Mutating a Minibinder Against Phosphoribosyl-ATP Pyrophosphohydrolase

The starting design is an 84-residue minibinder that lays two helices against a largely helical face of its target, phosphoribosyl-ATP pyrophosphohydrolase. All structures here are computed, and every statement about binding is a prediction drawn from a modeled interface, with nothing measured.

Target sequence: MSDLPKLVRNKIPEIIAESNRGCSYRIASREEMRLLLFNKLKEESEEFLEKPCVEEAADIYEVFLAILSHWDIDFSDVINHSYYKRDERGGFSNGVILESVD

Starting binder sequence: GLSSEEDAERLRPILAEYRETLEELKREKKRYVREAKDAGDEELAEAVRAYYDYVGSIYAYYVFRMDKAIRTGGAAAMLEELAQ

Folding the sequences together gives this model.
């Protein structure tokens, strides 16, 4: 746990207590969650780039789910919209780099 | 055989049914997650979210597929696929 205070997974205080360590924590306000979730997404993205693997990808995914929940966006709506957009514009898998537009 | 317009008209009510089901799934998810949280059962809340997100993603895929088939003249193939 570097750079405290920070947003952590829900069970972290319980896990710390089970190891006979103390901690203090509070519950973020709804207003605070916006910046906290943004910063967490950046953190998990950086960790994935250092070690690309299923475990780190799952951490990004969990932060994404928390973001959807915070803004009351349904997962199925996101998936549906993603299909339409990919059909219309393609995805990111072909490595297209736009270098200039006149 | 049937024209592509007739096939599209046959597919439209199926698409509408899937859209309605997807809206029902979203409402059920919201209700049951809220009920689990109100009962203090966060594990159940997470399980409910996972279930509905999974099922909803399947419906979202088919809503897209049917809608595209109607718009692009692929309804006959889509109807044949659904019959299997």

From the binder's first helix, K26, K29 and K30 form salt bridges with target D77, D74 and D72, respectively. Along the second helix, binder D53 rests against target F75, S57 against I79, A60 against N80 and Y61 against Y83. Further on, binder F64 nestles among target Y83, Y84 and D87, D67 hydrogen-bonds to Y84, and K68 pairs with D87. Each mutant is made from, and compared with, the best design so far, called the baseline.

The first mutant changes L to A at position 22 and F to Q at position 64. Predicted affinity decreases sharply, and the starting design remains the baseline. Binder L22 only grazes target S76, whereas F64 lies against Y83, Y84 and D87. The mutant cannot be placed reliably on the target. Trading an aromatic ring for a polar amide is a plausible cause, but the two mutations are not separated here.

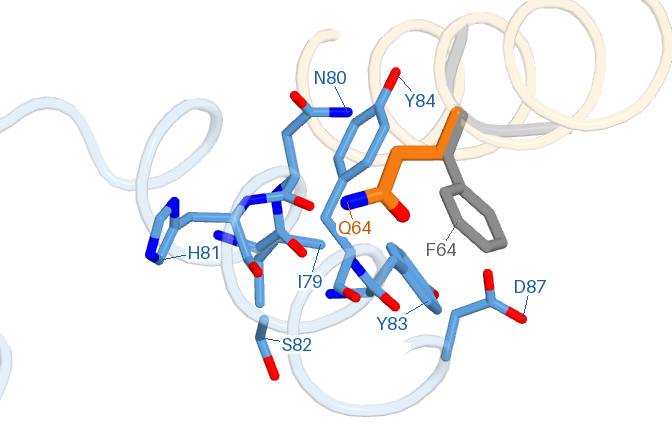
F to Q at position 64, overlaid on the starting pose near target Y83, Y84 and D87, with the old side chain in gray, the new one in orange and target residues in blue. Throughout, dashed lines are the polar contacts of just the one model drawn; the text follows the consensus of the predictions, so the two can differ.

The next mutant changes L to W at position 22 and V to I at position 63. It comes out far ahead in the prediction, and both mutations enter the baseline. Where leucine hardly reached target S76, binder W22 hydrogen-bonds to it and lies across S76, D77 and N80. Tryptophan offers a broad ring and an NH donor, a useful combination on a polar surface. Binder I63, like the valine before it, just brushes target N80 and Y84. The contacts point toward W22, though this pair alone cannot assign the credit.

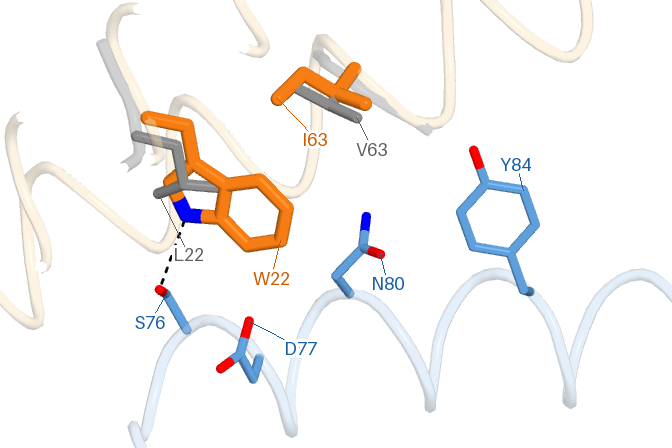
L to W at position 22 and V to I at position 63, with target S76, D77, N80 and Y84.

With F to N at position 64, predicted binding is greatly reduced, and the mutation is discarded. The phenylalanine's contacts with target Y83, Y84 and D87 give way to a complex with no dependable arrangement. Asparagine is short and polar, and presumably cannot replace the flat, nonpolar surface that the ring presents to the tyrosines.

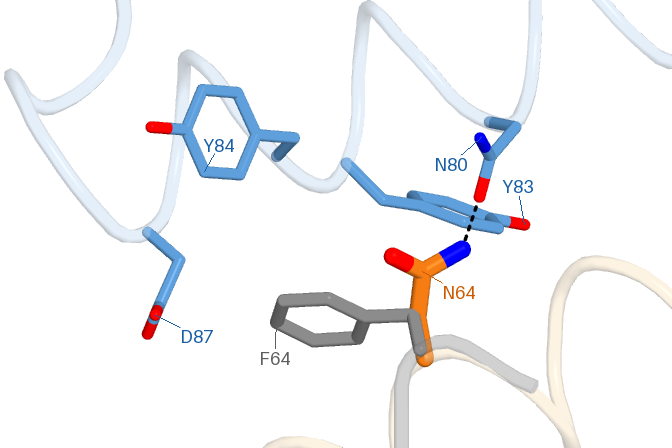
F to N at position 64, with target Y83, Y84 and D87.

Combining F to M at position 64 with D to H at position 67 puts the mutant far behind in the prediction, so neither is kept. In the baseline, both binder residues touch target Y84, and D67 accepts a hydrogen bond from it. The mutant has no trustworthy placement. Disturbing both of these partners of Y84 may be too much, but their shares cannot be told apart from this result.

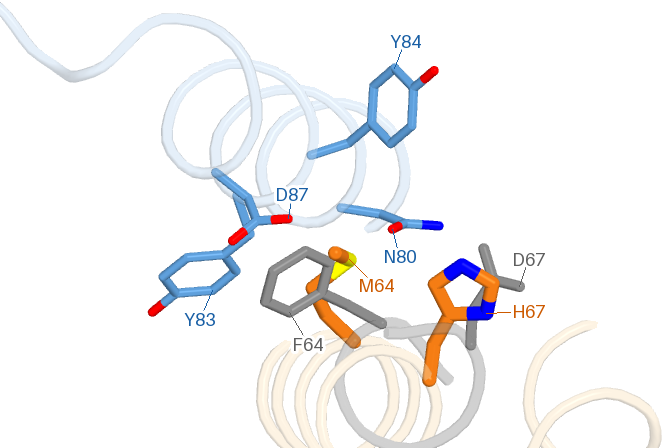
F to M at position 64 and D to H at position 67, with target Y83, Y84 and D87.

Another mutant pairs A to M at position 60 with R to I at position 71. Predicted affinity decreases steeply, and the baseline stands. There, binder A60 sits close enough to target N80 for a backbone hydrogen bond, and R71 forms a salt bridge with target D87. With both changed, the binder finds no convincing position. Methionine may crowd a close approach, and isoleucine cannot pair with a carboxylate, so either could be responsible.

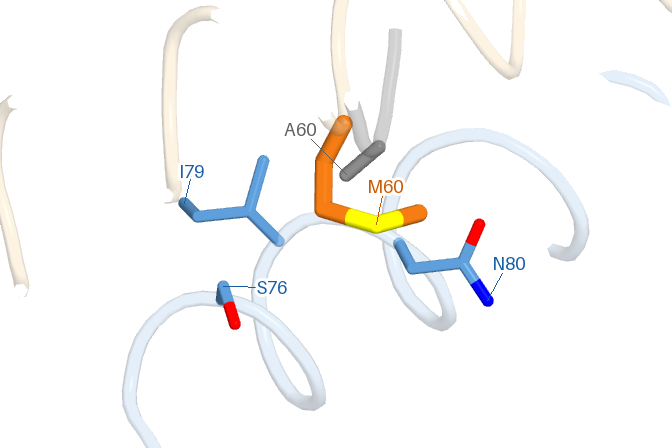
A to M at position 60, with target S76, I79 and N80.

For D to Y at position 53, predicted binding is reduced, and the aspartate stays. Binder D53 touches target F75 but also lies near the like charge of D74. Tyrosine removes that apparent repulsion, keeps the F75 contact and reaches target I79, which binder A60 now touches too. These contacts do not explain the loss, a reminder that added packing need not improve a prediction.

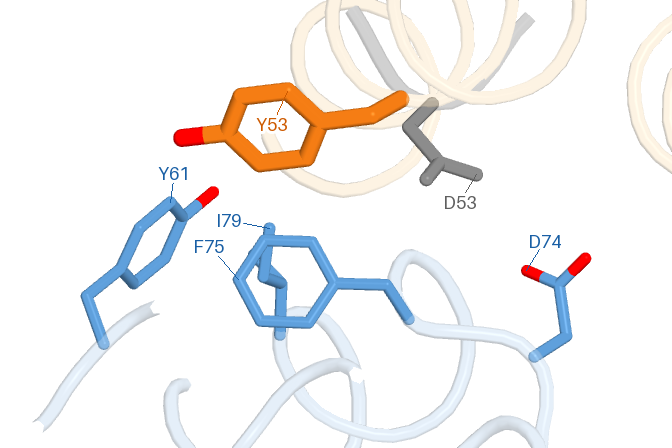
D to Y at position 53, with target D74, F75 and I79.

Changing R to N at position 19 leaves predicted binding essentially unchanged, and the baseline keeps its arginine. Binder R19 only skims target Y84, and the shorter asparagine makes no lasting contact. So marginal a touch apparently contributes little.

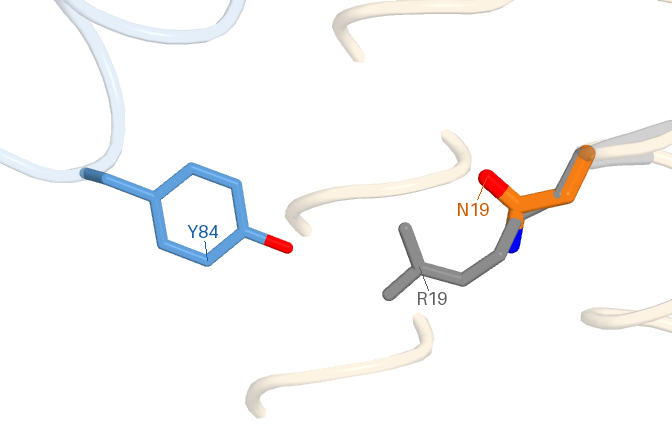
R to N at position 19, with target Y84.

The next mutant carries I to V at position 63 and D to F at position 67. It comes out about level in the prediction and is not adopted. Binder V63 brushes target N80 and Y84 as isoleucine does. F67 still leans on Y84 but cannot hydrogen-bond to it, and binder W22 loses its contact with target D77. Ring packing may make up for the missing bond. Unless the two mutations offset each other, the return to valine also suggests that W22 supplied most of the earlier gain.

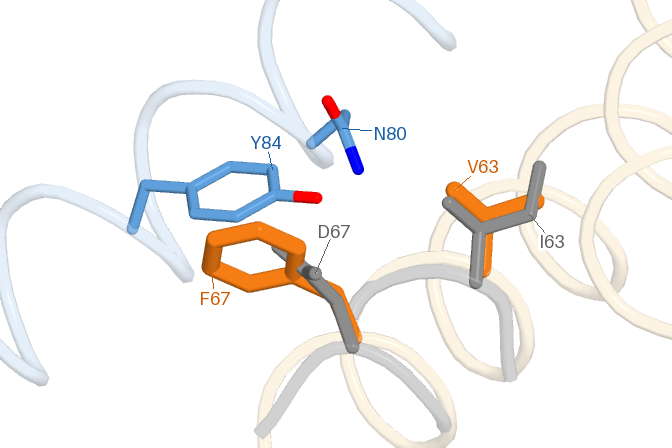
I to V at position 63 and D to F at position 67, with target N80 and Y84.

When the mutation is K to A at position 29, predicted affinity decreases, so the lysine is retained. Its salt bridge with target D74 disappears, and alanine makes no consistent contact. Binder D53 is also no longer close to D74, but any relief from that repulsion seems too small to compensate. A long, positive side chain appears to suit this acidic loop residue.

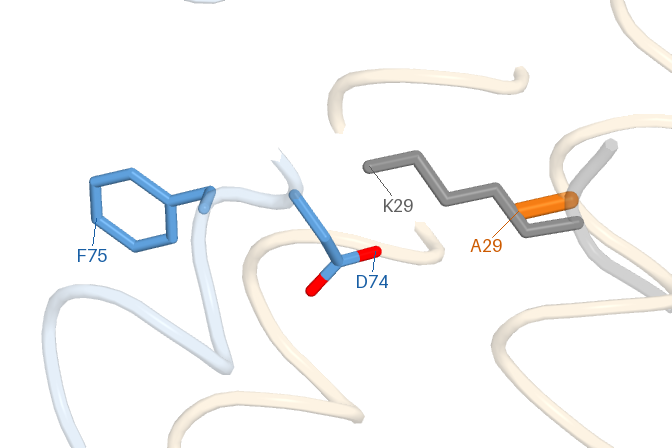
K to A at position 29, with target D74 and F75.

One residue along, K to Y at position 30 leaves predicted binding about unchanged, and the baseline carries on. Binder K30 forms a salt bridge with target D72, while tyrosine has no regular partner. This bridge seems dispensable, perhaps because water competes well for charges at the edge of an interface.

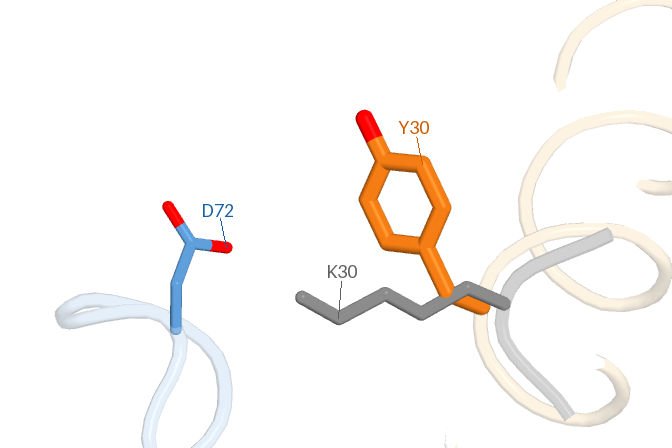
K to Y at position 30, with target D72.

A mutant with K to R at position 26 and K to Y at position 30 comes out behind in the prediction and is set aside. Binder Y30 again lacks the bridge to target D72. R26 keeps the lysine's salt bridge with target D77 and its contact with D74, and adds packing against D77. Since the tyrosine alone was neutral, arginine is the likelier cause, although its contacts do not show why. Conserving a charge does not guarantee an equivalent residue.

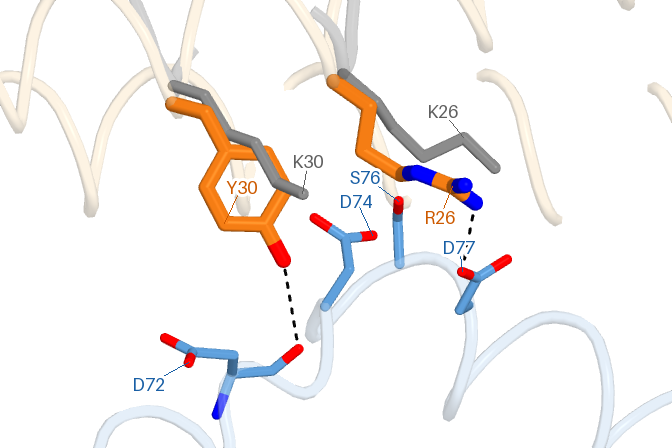
K to R at position 26 and K to Y at position 30, with target D72, D74, S76 and D77.

With K to A at position 30, predicted affinity holds roughly steady, and the baseline is not replaced. Alanine gives up the salt bridge to target D72 and gains nothing in return. A small and a large replacement now agree, strengthening the inference that this bridge matters less than the one from binder K29.

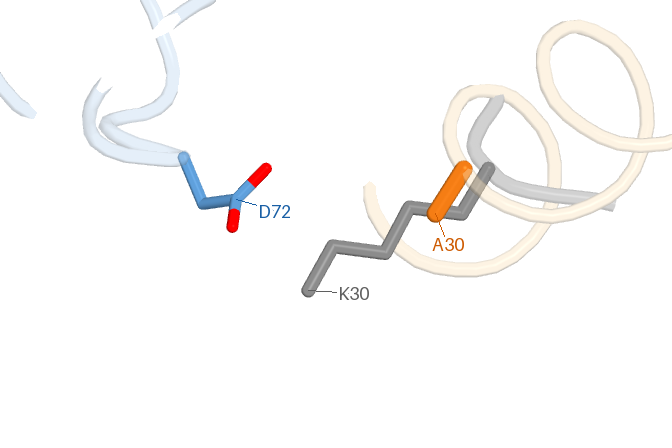
K to A at position 30, with target D72.

The following mutant joins D to F at position 67 with K to D at position 68. Predicted binding is strongly reduced, and both are dropped. Binder F67 touches target Y84 without a hydrogen bond, while D68 puts a negative charge beside target D87, where lysine had formed a salt bridge. Binder A60 loses its backbone bond to target N80, and new hydrogen bonds from binder R19 to target Y84 and binder E46 to target N10 do not compensate. Because F67 was tolerated in another pairing, the charge reversal is the more probable culprit.

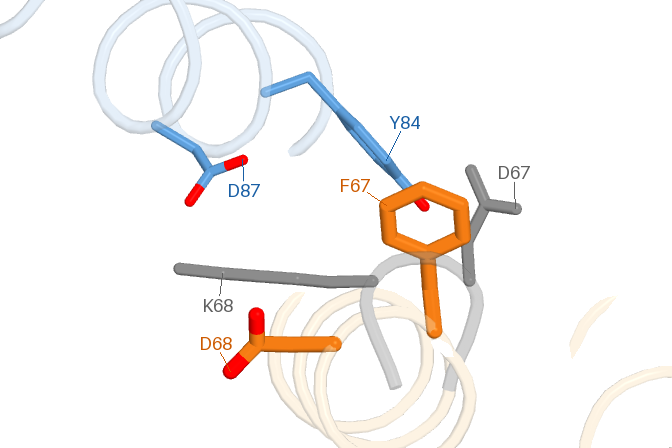
D to F at position 67 and K to D at position 68, with target Y84 and D87.

Next comes F to L at position 64. The mutant falls far behind in the prediction, and phenylalanine stays. In place of the ring's seat among target Y83, Y84 and D87, there is no well-defined complex. Leucine is hydrophobic but branched and smaller, so nonpolar character alone seems insufficient here.

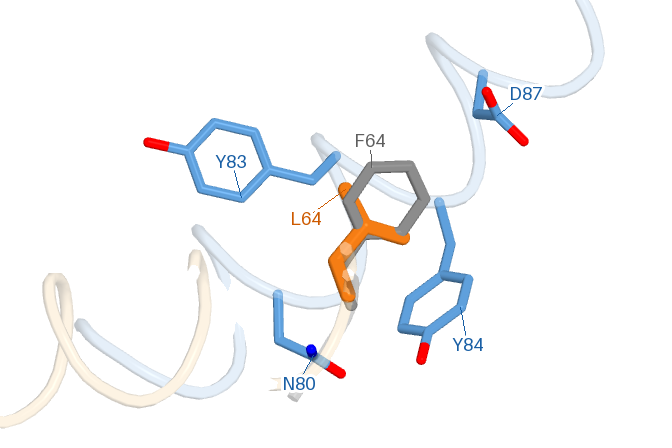
F to L at position 64, with target Y83, Y84 and D87.

Made on its own, F to M at position 64 also decreases predicted affinity sharply and is not kept. Binder M64 touches the same target residues as phenylalanine, Y83, Y84 and D87, so the identity of the partners does not account for the drop. Taken with the other replacements at this position, the result suggests a need for a rigid, flat aromatic ring.

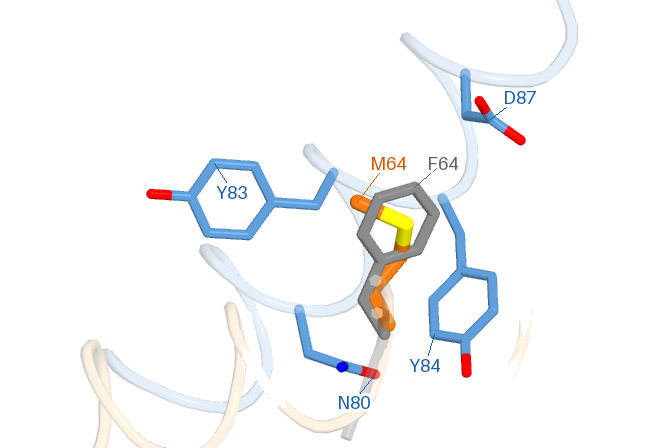
F to M at position 64, with target Y83, Y84 and D87.

With L to E at position 44, predicted binding is improved, and this mutant becomes the baseline. Neither side chain makes a persistent contact with the target, but neighboring binder E43 gains a salt bridge with target K11. The effect is apparently indirect: the glutamate may shift the local structure or add negative charge that favors the approach of that lysine.

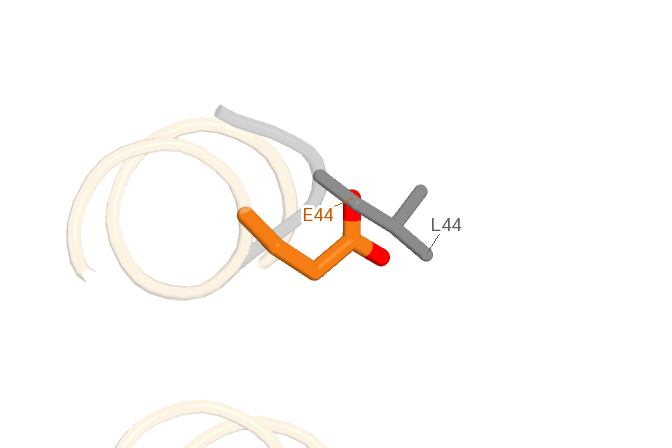
L to E at position 44, with no target residue near enough to be drawn.

That design is the best overall and comes out far ahead of the start in the prediction, with a confidently modeled interface. It carries L to W at position 22, L to E at position 44 and V to I at position 63.

Final binder sequence: GLSSEEDAERLRPILAEYRETWEELKREKKRYVREAKDAGDEEEAEAVRAYYDYVGSIYAYYIFRMDKAIRTGGAAAMLEELAQ

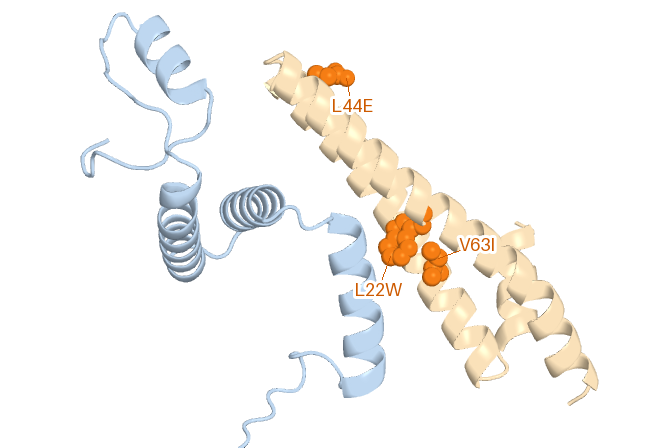
The whole final complex, with the target in pale blue, the binder in pale orange and the side chains that differ from the start as orange spheres.

Against this target, the predictions favor phenylalanine at binder position 64, set against target Y83, Y84 and D87. Polar and aliphatic replacements alike fare much worse. They also favor tryptophan at position 22, covering target S76, D77 and N80 with a hydrogen bond to S76, although it was introduced alongside I63. Around these rings, the target's aspartates call for positive partners: binder K29 for D74, K68 for D87 and K26 for D77, where lysine appears preferable to arginine. Glutamate at binder position 44 helps, possibly through the bridge from E43 to target K11.

Binder A60 and R71 are best left in place, though they were only changed together. Binder positions 19 and 30 tolerate the replacements tried, and 63 and 67 seem to allow some latitude. The predictions argue against losing the ring at position 64, placing a negative charge beside target D87, removing the lysine at position 29 or putting tyrosine at position 53.